# Designing an antibody Fv against a copper-ion-binding protein

An exposed tyrosine stands out at this site. It sits in a loop beside a glycine and a proline, just after a helix that ends in an acidic residue. A second helix adds a histidine and two lysines, and a nearby loop adds a glutamate. A binder therefore meets aromatic, basic and acidic features close together.

The target is a copper-ion-binding protein, and the binder is an antibody Fv made of VH and VL. Structures and binding changes alike are computational predictions, and no measurement has confirmed them.

Target sequence: MSMVDLQVEGMSCGSCVKHVTKALQPLPGVRGVEVDLPSGRVRVSGELAQGSAPLLMALTDAGYPAKLATDASSPAATSQPKASGCHSGGTGGCGCR

Starting binder: VH: EVQLVESGGGLVQPGGSLRLSCAASEFTISSPFMSWVRQAPGKGLEWVSVIFTSGITRYADSVKGRFTISRDNSKNTLYLQMNSLRAEDTGVYYCAREESRRLEYWGQGTLVTVSS VL: DIQMTQSPSSLSASVGDRVTITCQASQDIDAFLNWYQQKPGKAPKLLIFDASNLQTGVPSRFSASGSGTDFTFTISSLQPEDIATYYCHQAYRMPWTFGQGTRLEIK

Numbering is sequential along each chain. Each variant is compared with the template, meaning the best design so far.

## 1. VL aspartate 30 to asparagine, with VL phenylalanine 32 to tyrosine

The modeled complex suggests that this pair of substitutions greatly loosens binding relative to the template. In the template, VL Asp30 forms a salt bridge with the target's Lys22, and VL Phe32 packs against the target's His19 and Cys94. The variant has no reliably placed interface, so its new contacts cannot be read. Asparagine has no charge to offer a lysine, which may contribute, but the two effects cannot be separated here. The template stays as it is.

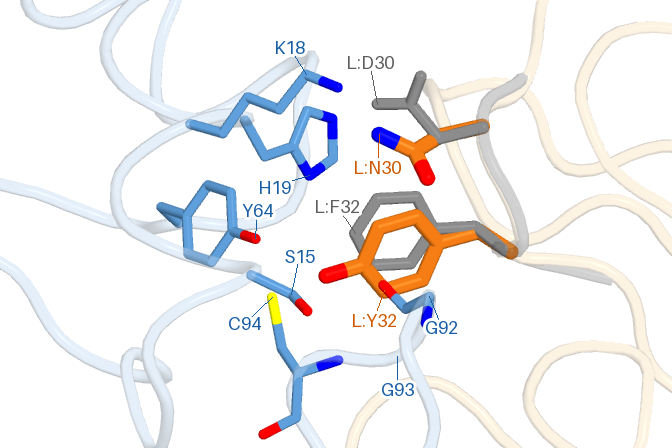
VL aspartate 30 to asparagine and phenylalanine 32 to tyrosine, laid onto the earlier pose, near target Lys18, His19 and Lys22; old side chains are gray, new ones orange and target residues blue. Only one of the repeated predictions is pictured each time, with dashes for its possible hydrogen bonds; the discussion ignores those that don't recur across predictions.

## 2. VH phenylalanine 33 to tyrosine

The predicted affinity of this variant exceeds that of the template. VH Phe33 in CDR-H1 packs on the target's Pro65. Tyr33 keeps that packing and adds a hydrogen bond to the target's Glu9. VL Asp30 also gains a salt bridge with the target's Lys18. The likely benefit is a polar group that satisfies the glutamate without giving up the aromatic ring. Tyr33 joins the template.

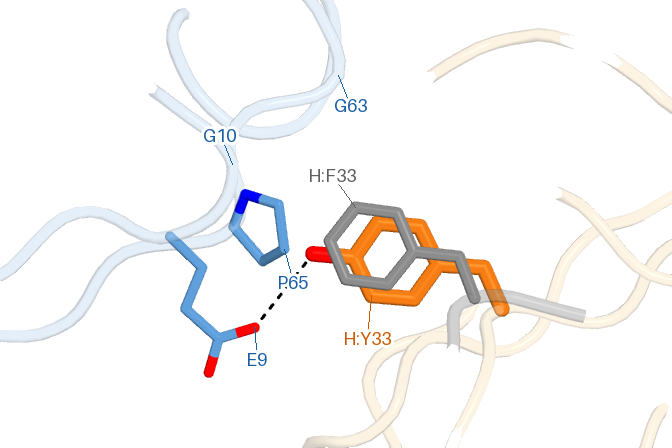
VH phenylalanine 33 to tyrosine, near target Glu9 and Pro65.

## 3. VH arginine 102 to tyrosine

The predicted effect of this substitution on binding is neutral. Position 102 lies in CDR-H3, but neither the arginine nor the tyrosine makes a steady contact with the target. That probably explains why so large a change in side chain matters so little. The template keeps Arg102.

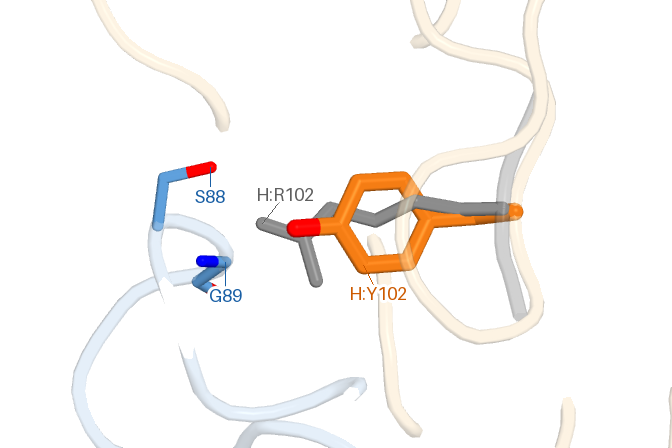
VH arginine 102 to tyrosine, with the old binder laid onto the new pose, near target Ser88 and Gly89.

## 4. VH arginine 101 to lysine

Built from the template, this variant is predicted to be the stronger binder. VH Arg101 in CDR-H3 hydrogen-bonds to the target's Tyr64 and to the backbone of Ala62, and packs on Gly63 and Tyr64. Lys101 keeps both hydrogen bonds and the tyrosine packing, and adds a hydrogen bond to the target's His19. The pose shifts as well, so the gain may not be purely local. Lysine preserves the positive charge while apparently fitting this polar pocket better. Lys101 is carried forward.

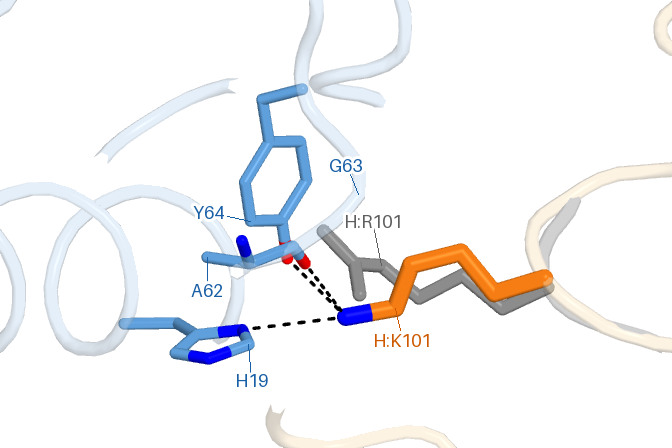
VH arginine 101 to lysine, with the old binder laid onto the new pose, near target His19, Ala62, Gly63 and Tyr64.

## 5. VH lysine 101 to aspartate, with VL asparagine 53 to threonine

Given these two substitutions, predicted binding drops. VH Asp101 still hydrogen-bonds to the target's His19 and Tyr64, but loses the bond to the backbone of Ala62. The pose shifts: VH Phe52 trades Thr60 for Gly63, and VH Ser54 gains hydrogen bonds to Glu9. VL residue 53 has no steady target contact before or after. The shorter, negatively charged aspartate seems a poor replacement for lysine, though the pair was not separated. Neither substitution is kept.

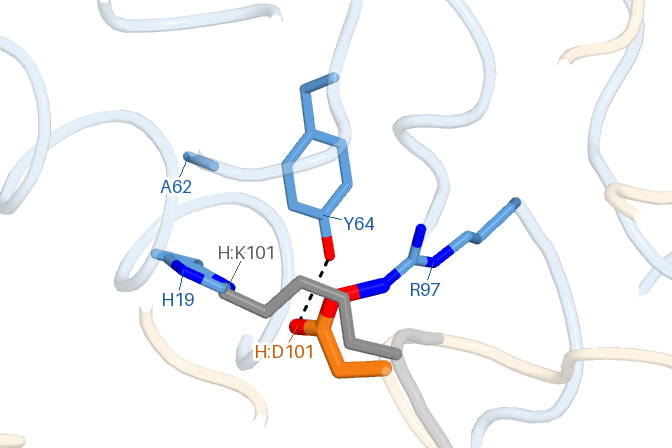
VH lysine 101 to aspartate, with the old binder laid onto the new pose, near target His19, Ala62 and Tyr64.

## 6. VL tyrosine 92 to threonine

The modeled complex suggests that this substitution loosens binding by a large margin. VL Tyr92 in CDR-L3 packs on the target's His19 and hydrogen-bonds to it through its own backbone. Thr92 keeps the backbone bond and adds one from its side chain, but the packing is gone. The pose shifts, and VH Lys101 loses its hydrogen bonds to His19 and Tyr64. A small side chain probably cannot replace the aromatic surface against the histidine. Tyr92 stays.

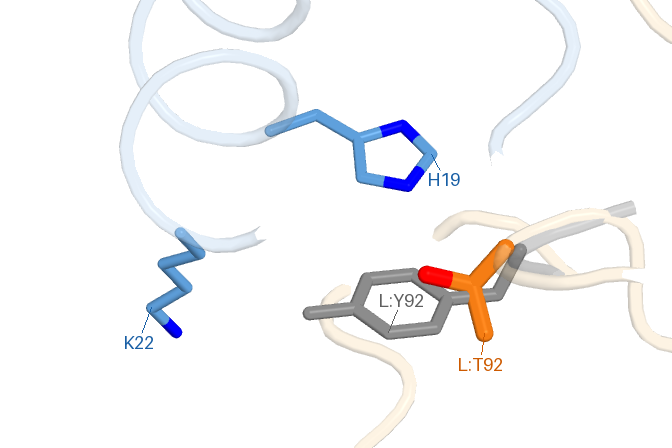
VL tyrosine 92 to threonine, near target His19 and Lys22.

## 7. VL aspartate 30 to lysine

The predicted affinity of this variant trails that of the template by a wide margin. VL Asp30 in CDR-L1 pairs with the target's Lys22, and the substitution reverses its charge. No dependable placement emerges for Lys30, so its contacts are unknown. Repulsion between like charges is the probable cause, since this part of the target carries two lysines. Asp30 stays.

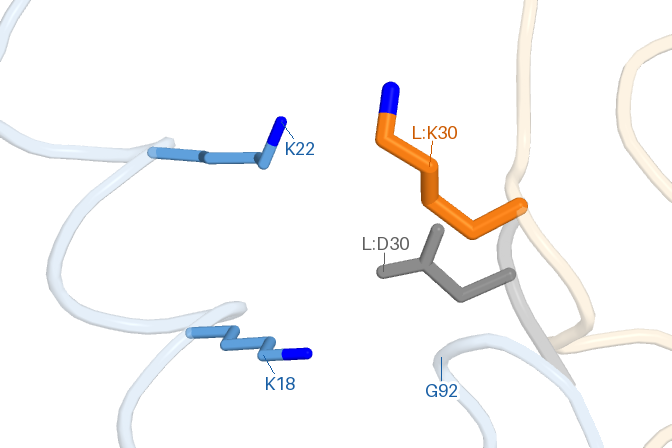
VL aspartate 30 to lysine, near target Lys18 and Lys22.

## 8. VH tyrosine 33 to histidine

The predicted effect of this substitution is detrimental. VH Tyr33 hydrogen-bonds to the target's Glu9 and packs on Pro65. His33 loses the hydrogen bond and only grazes the proline. Its smaller ring probably covers less of the surface. The template keeps Tyr33.

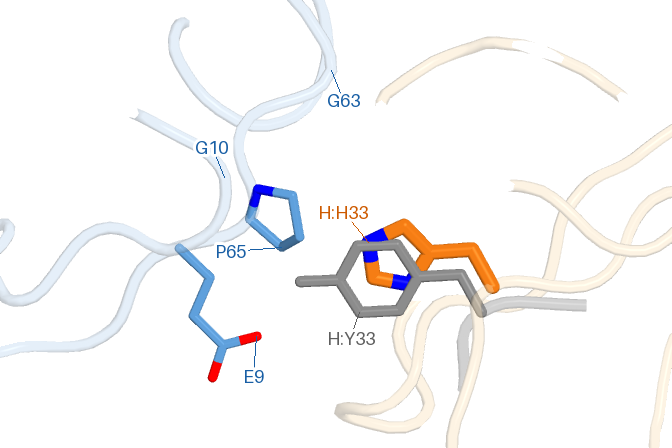
VH tyrosine 33 to histidine, near target Glu9 and Pro65.

## 9. VL tryptophan 96 to phenylalanine

This variant is predicted to be neither stronger nor weaker than the template. Both aromatic residues touch the target's Asp61, Ala62 and Gly63 only lightly. Elsewhere, VL Phe32 gains packing on Ser15, VH Phe52 moves from Thr60 to Gly63, and VH Lys101 loses its hydrogen bonds to His19 and Tyr64. The contacts do not explain why that last loss carries no predicted cost. Trp96 remains.

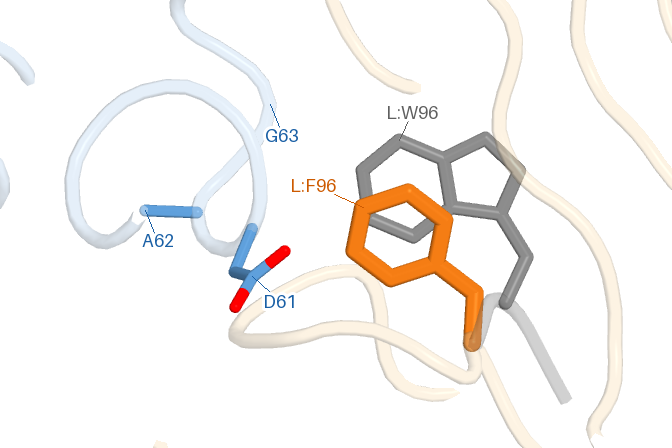
VL tryptophan 96 to phenylalanine, near target Asp61, Ala62 and Gly63.

## 10. VH serine 100 to histidine, with VL tyrosine 92 to tryptophan

With this pair in place, predicted binding rises. VL Trp92 keeps the backbone hydrogen bond to the target's His19 and the packing on it, and extends that packing to Lys22. VL Phe32 gains contact with Ser15, while VL Asp30 loses its salt bridge with Lys22. VH residue 100 has no steady target contact in either form. The broader aromatic surface of tryptophan is a plausible source of the gain, but the pair was not separated. Both substitutions enter the template.

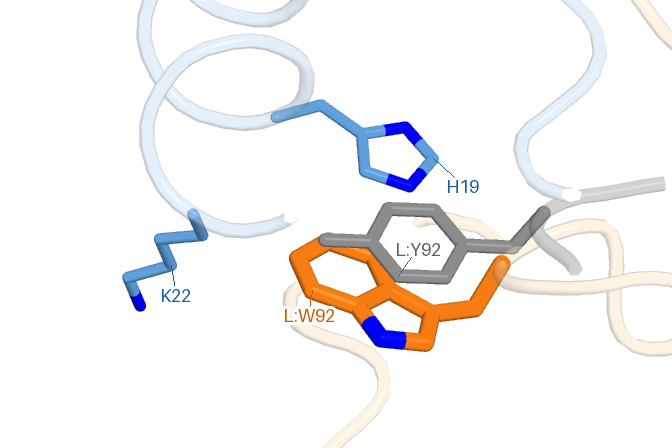
VL tyrosine 92 to tryptophan, near target His19 and Lys22.

## 11. VH isoleucine 56 to valine, with VL phenylalanine 32 to methionine

The modeled complex suggests that this pair loosens binding. VL Phe32 packs on the target's Ser15 and His19, whereas Met32 reaches only His19. VH residue 56 brushes Thr60 either way. Losing an aromatic ring beside the histidine may be the larger cost, though the valine cannot be ruled out. Neither substitution is kept.

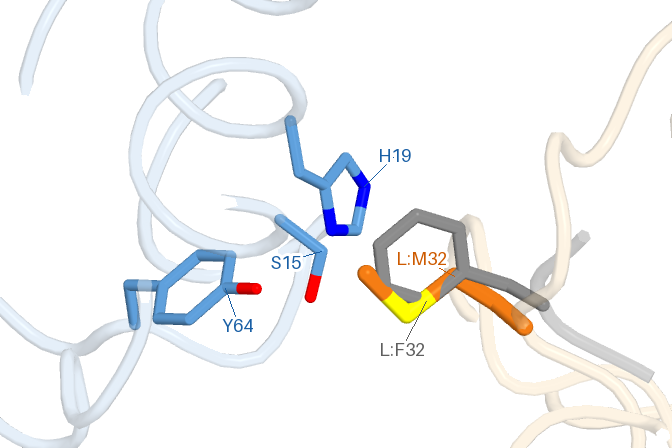
VL phenylalanine 32 to methionine, near target Ser15 and His19.

## 12. VH serine 54 to alanine, with VL phenylalanine 49 to leucine

The predicted affinity of this variant exceeds that of the template. VL Phe49, a framework residue, packs on the target's Gly95, and Leu49 loses that contact. VH residue 54 has no steady contact before or after. The listed contacts therefore do not explain the gain, nor show which substitution brings it. Both are carried forward.

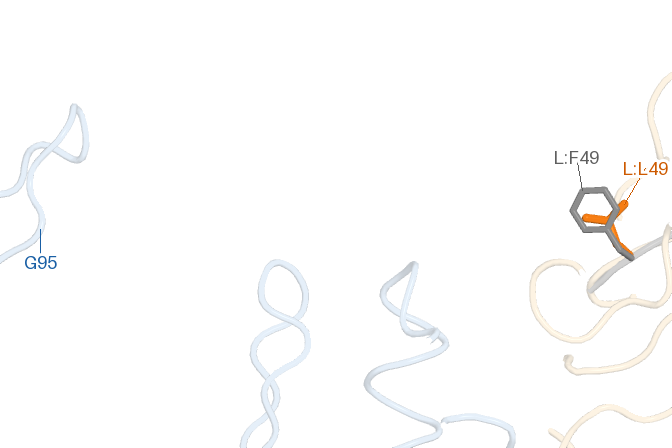
VL phenylalanine 49 to leucine, near target Gly95.

## 13. VL aspartate 30 to tryptophan

The predicted effect of this substitution is detrimental. VL Asp30 now pairs with the target's Lys18, while Trp30 packs on Lys22 instead. The pose shifts, and VH Tyr33 loses both its hydrogen bond to Glu9 and its packing on Pro65. Packing on one lysine apparently does not make up for the lost negative charge and the disturbance elsewhere. Asp30 stays.

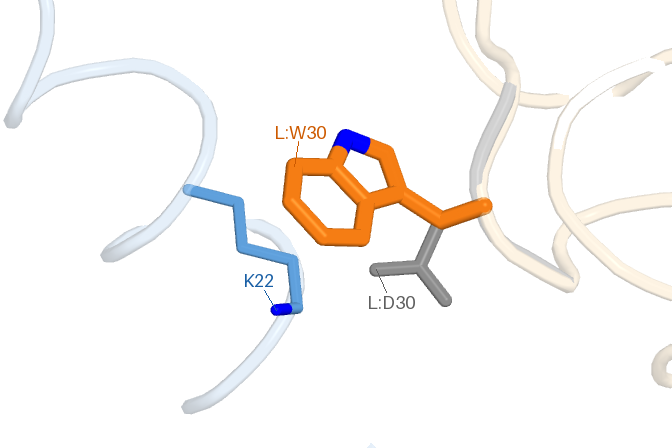
VL aspartate 30 to tryptophan, with the old binder laid onto the new pose, near target Lys22.

## 14. VH phenylalanine 52 to tyrosine, with VL arginine 93 to glycine

Built from the template, this variant is predicted to be the weaker binder. VH Tyr52 packs on the target's Thr60 and Pro65 just as Phe52 does. VL Arg93 packs on Asp61, but Gly93 hardly reaches it. VH Lys101 also loses its hydrogen bonds to His19 and Tyr64. Removing a positive side chain beside an aspartate is the likelier cause, but the pair was not separated. The template is unchanged.

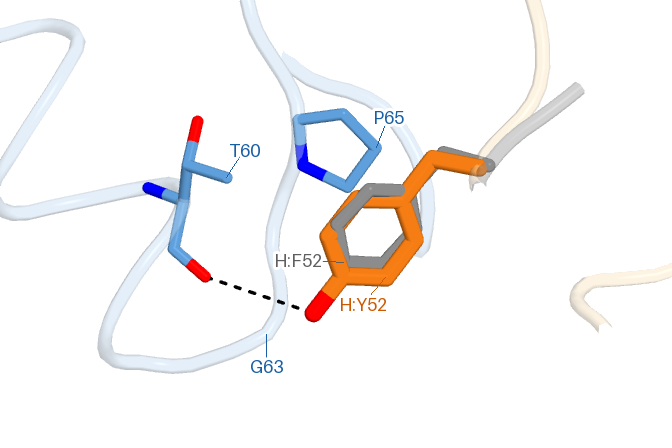
VH phenylalanine 52 to tyrosine, with the old binder laid onto the new pose, near target Thr60 and Pro65.

## 15. VH arginine 58 to leucine

Given this substitution, predicted binding drops. VH Arg58 in CDR-H2 packs on the target's Thr60 and forms a salt bridge with Asp61. Leu58 keeps the packing but cannot form the salt bridge. VH Phe52 also loses Thr60, and VH Lys101 loses its hydrogen bond to His19. The missing charge is the simplest explanation. Arg58 stays.

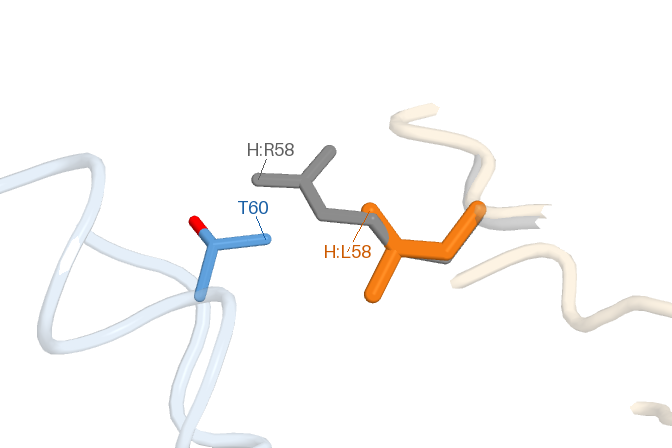
VH arginine 58 to leucine, with the old binder laid onto the new pose, near target Thr60.

## 16. VH lysine 101 to leucine

The modeled complex suggests that this substitution greatly loosens binding. VH Lys101 hydrogen-bonds to the target's His19, Tyr64 and the backbone of Ala62. Leu101 makes none of these bonds and packs on Gly93 instead. The pose shifts, and VH Tyr33 leaves Glu9 and Pro65. A purely hydrophobic side chain probably leaves this polar pocket unsatisfied. Lys101 stays.

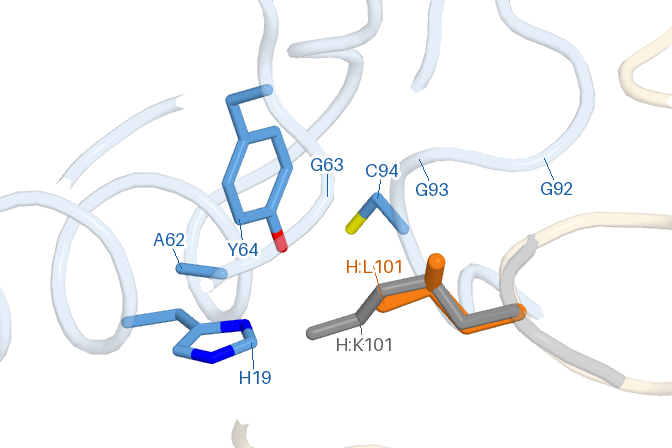
VH lysine 101 to leucine, with the old binder laid onto the new pose, near target His19, Ala62, Gly63 and Tyr64.

## The resulting design

The best design is the template from variant 12, predicted to bind far better than the starting binder. In VH it carries Tyr33, Ala54, His100 and Lys101; in VL, Leu49 and Trp92.

Final binder: VH: EVQLVESGGGLVQPGGSLRLSCAASEFTISSPYMSWVRQAPGKGLEWVSVIFTAGITRYADSVKGRFTISRDNSKNTLYLQMNSLRAEDTGVYYCAREEHKRLEYWGQGTLVTVSS VL: DIQMTQSPSSLSASVGDRVTITCQASQDIDAFLNWYQQKPGKAPKLLILDASNLQTGVPSRFSASGSGTDFTFTISSLQPEDIATYYCHQAWRMPWTFGQGTRLEIK

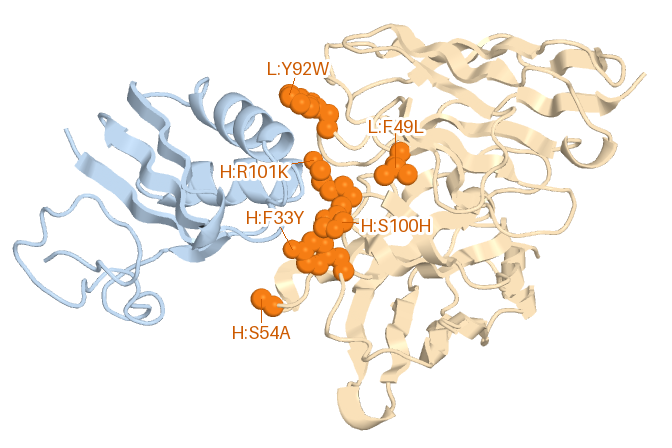
The whole final complex, with the target pale blue, the binder pale orange and the side chains that differ from the start shown as orange spheres.

## What this target wants from a binder

The predictions favor matching each charged patch with its opposite. VL position 30 wants a negative charge near the target's Lys18 and Lys22: lysine and tryptophan are both predicted to be worse, and asparagine also fares badly, though alongside another change. Near Asp61, VH position 58 wants arginine, and VL position 93 probably does too.

VH position 101 wants lysine, which serves His19, Tyr64 and the backbone of Ala62 together. Arginine is predicted to be weaker and leucine far weaker; aspartate also does worse, in a paired variant.

Aromatic residues suit two other areas. VH position 33 wants tyrosine, which reaches Glu9 while covering Pro65. VL position 92 wants a broad aromatic side chain against His19; tryptophan looks best, although it arrived with another substitution. VL Phe32 appears worth keeping, but both of its replacements were tested in pairs.

Some positions are more forgiving. VH position 102 tolerates tyrosine, and VL position 96 accepts phenylalanine or tryptophan. The gain from VH Ala54 and VL Leu49 remains unexplained, so it offers no general rule. Above all, the predictions advise against placing positive charge by the lysines, or small or purely hydrophobic side chains where an aromatic or charged contact does the work.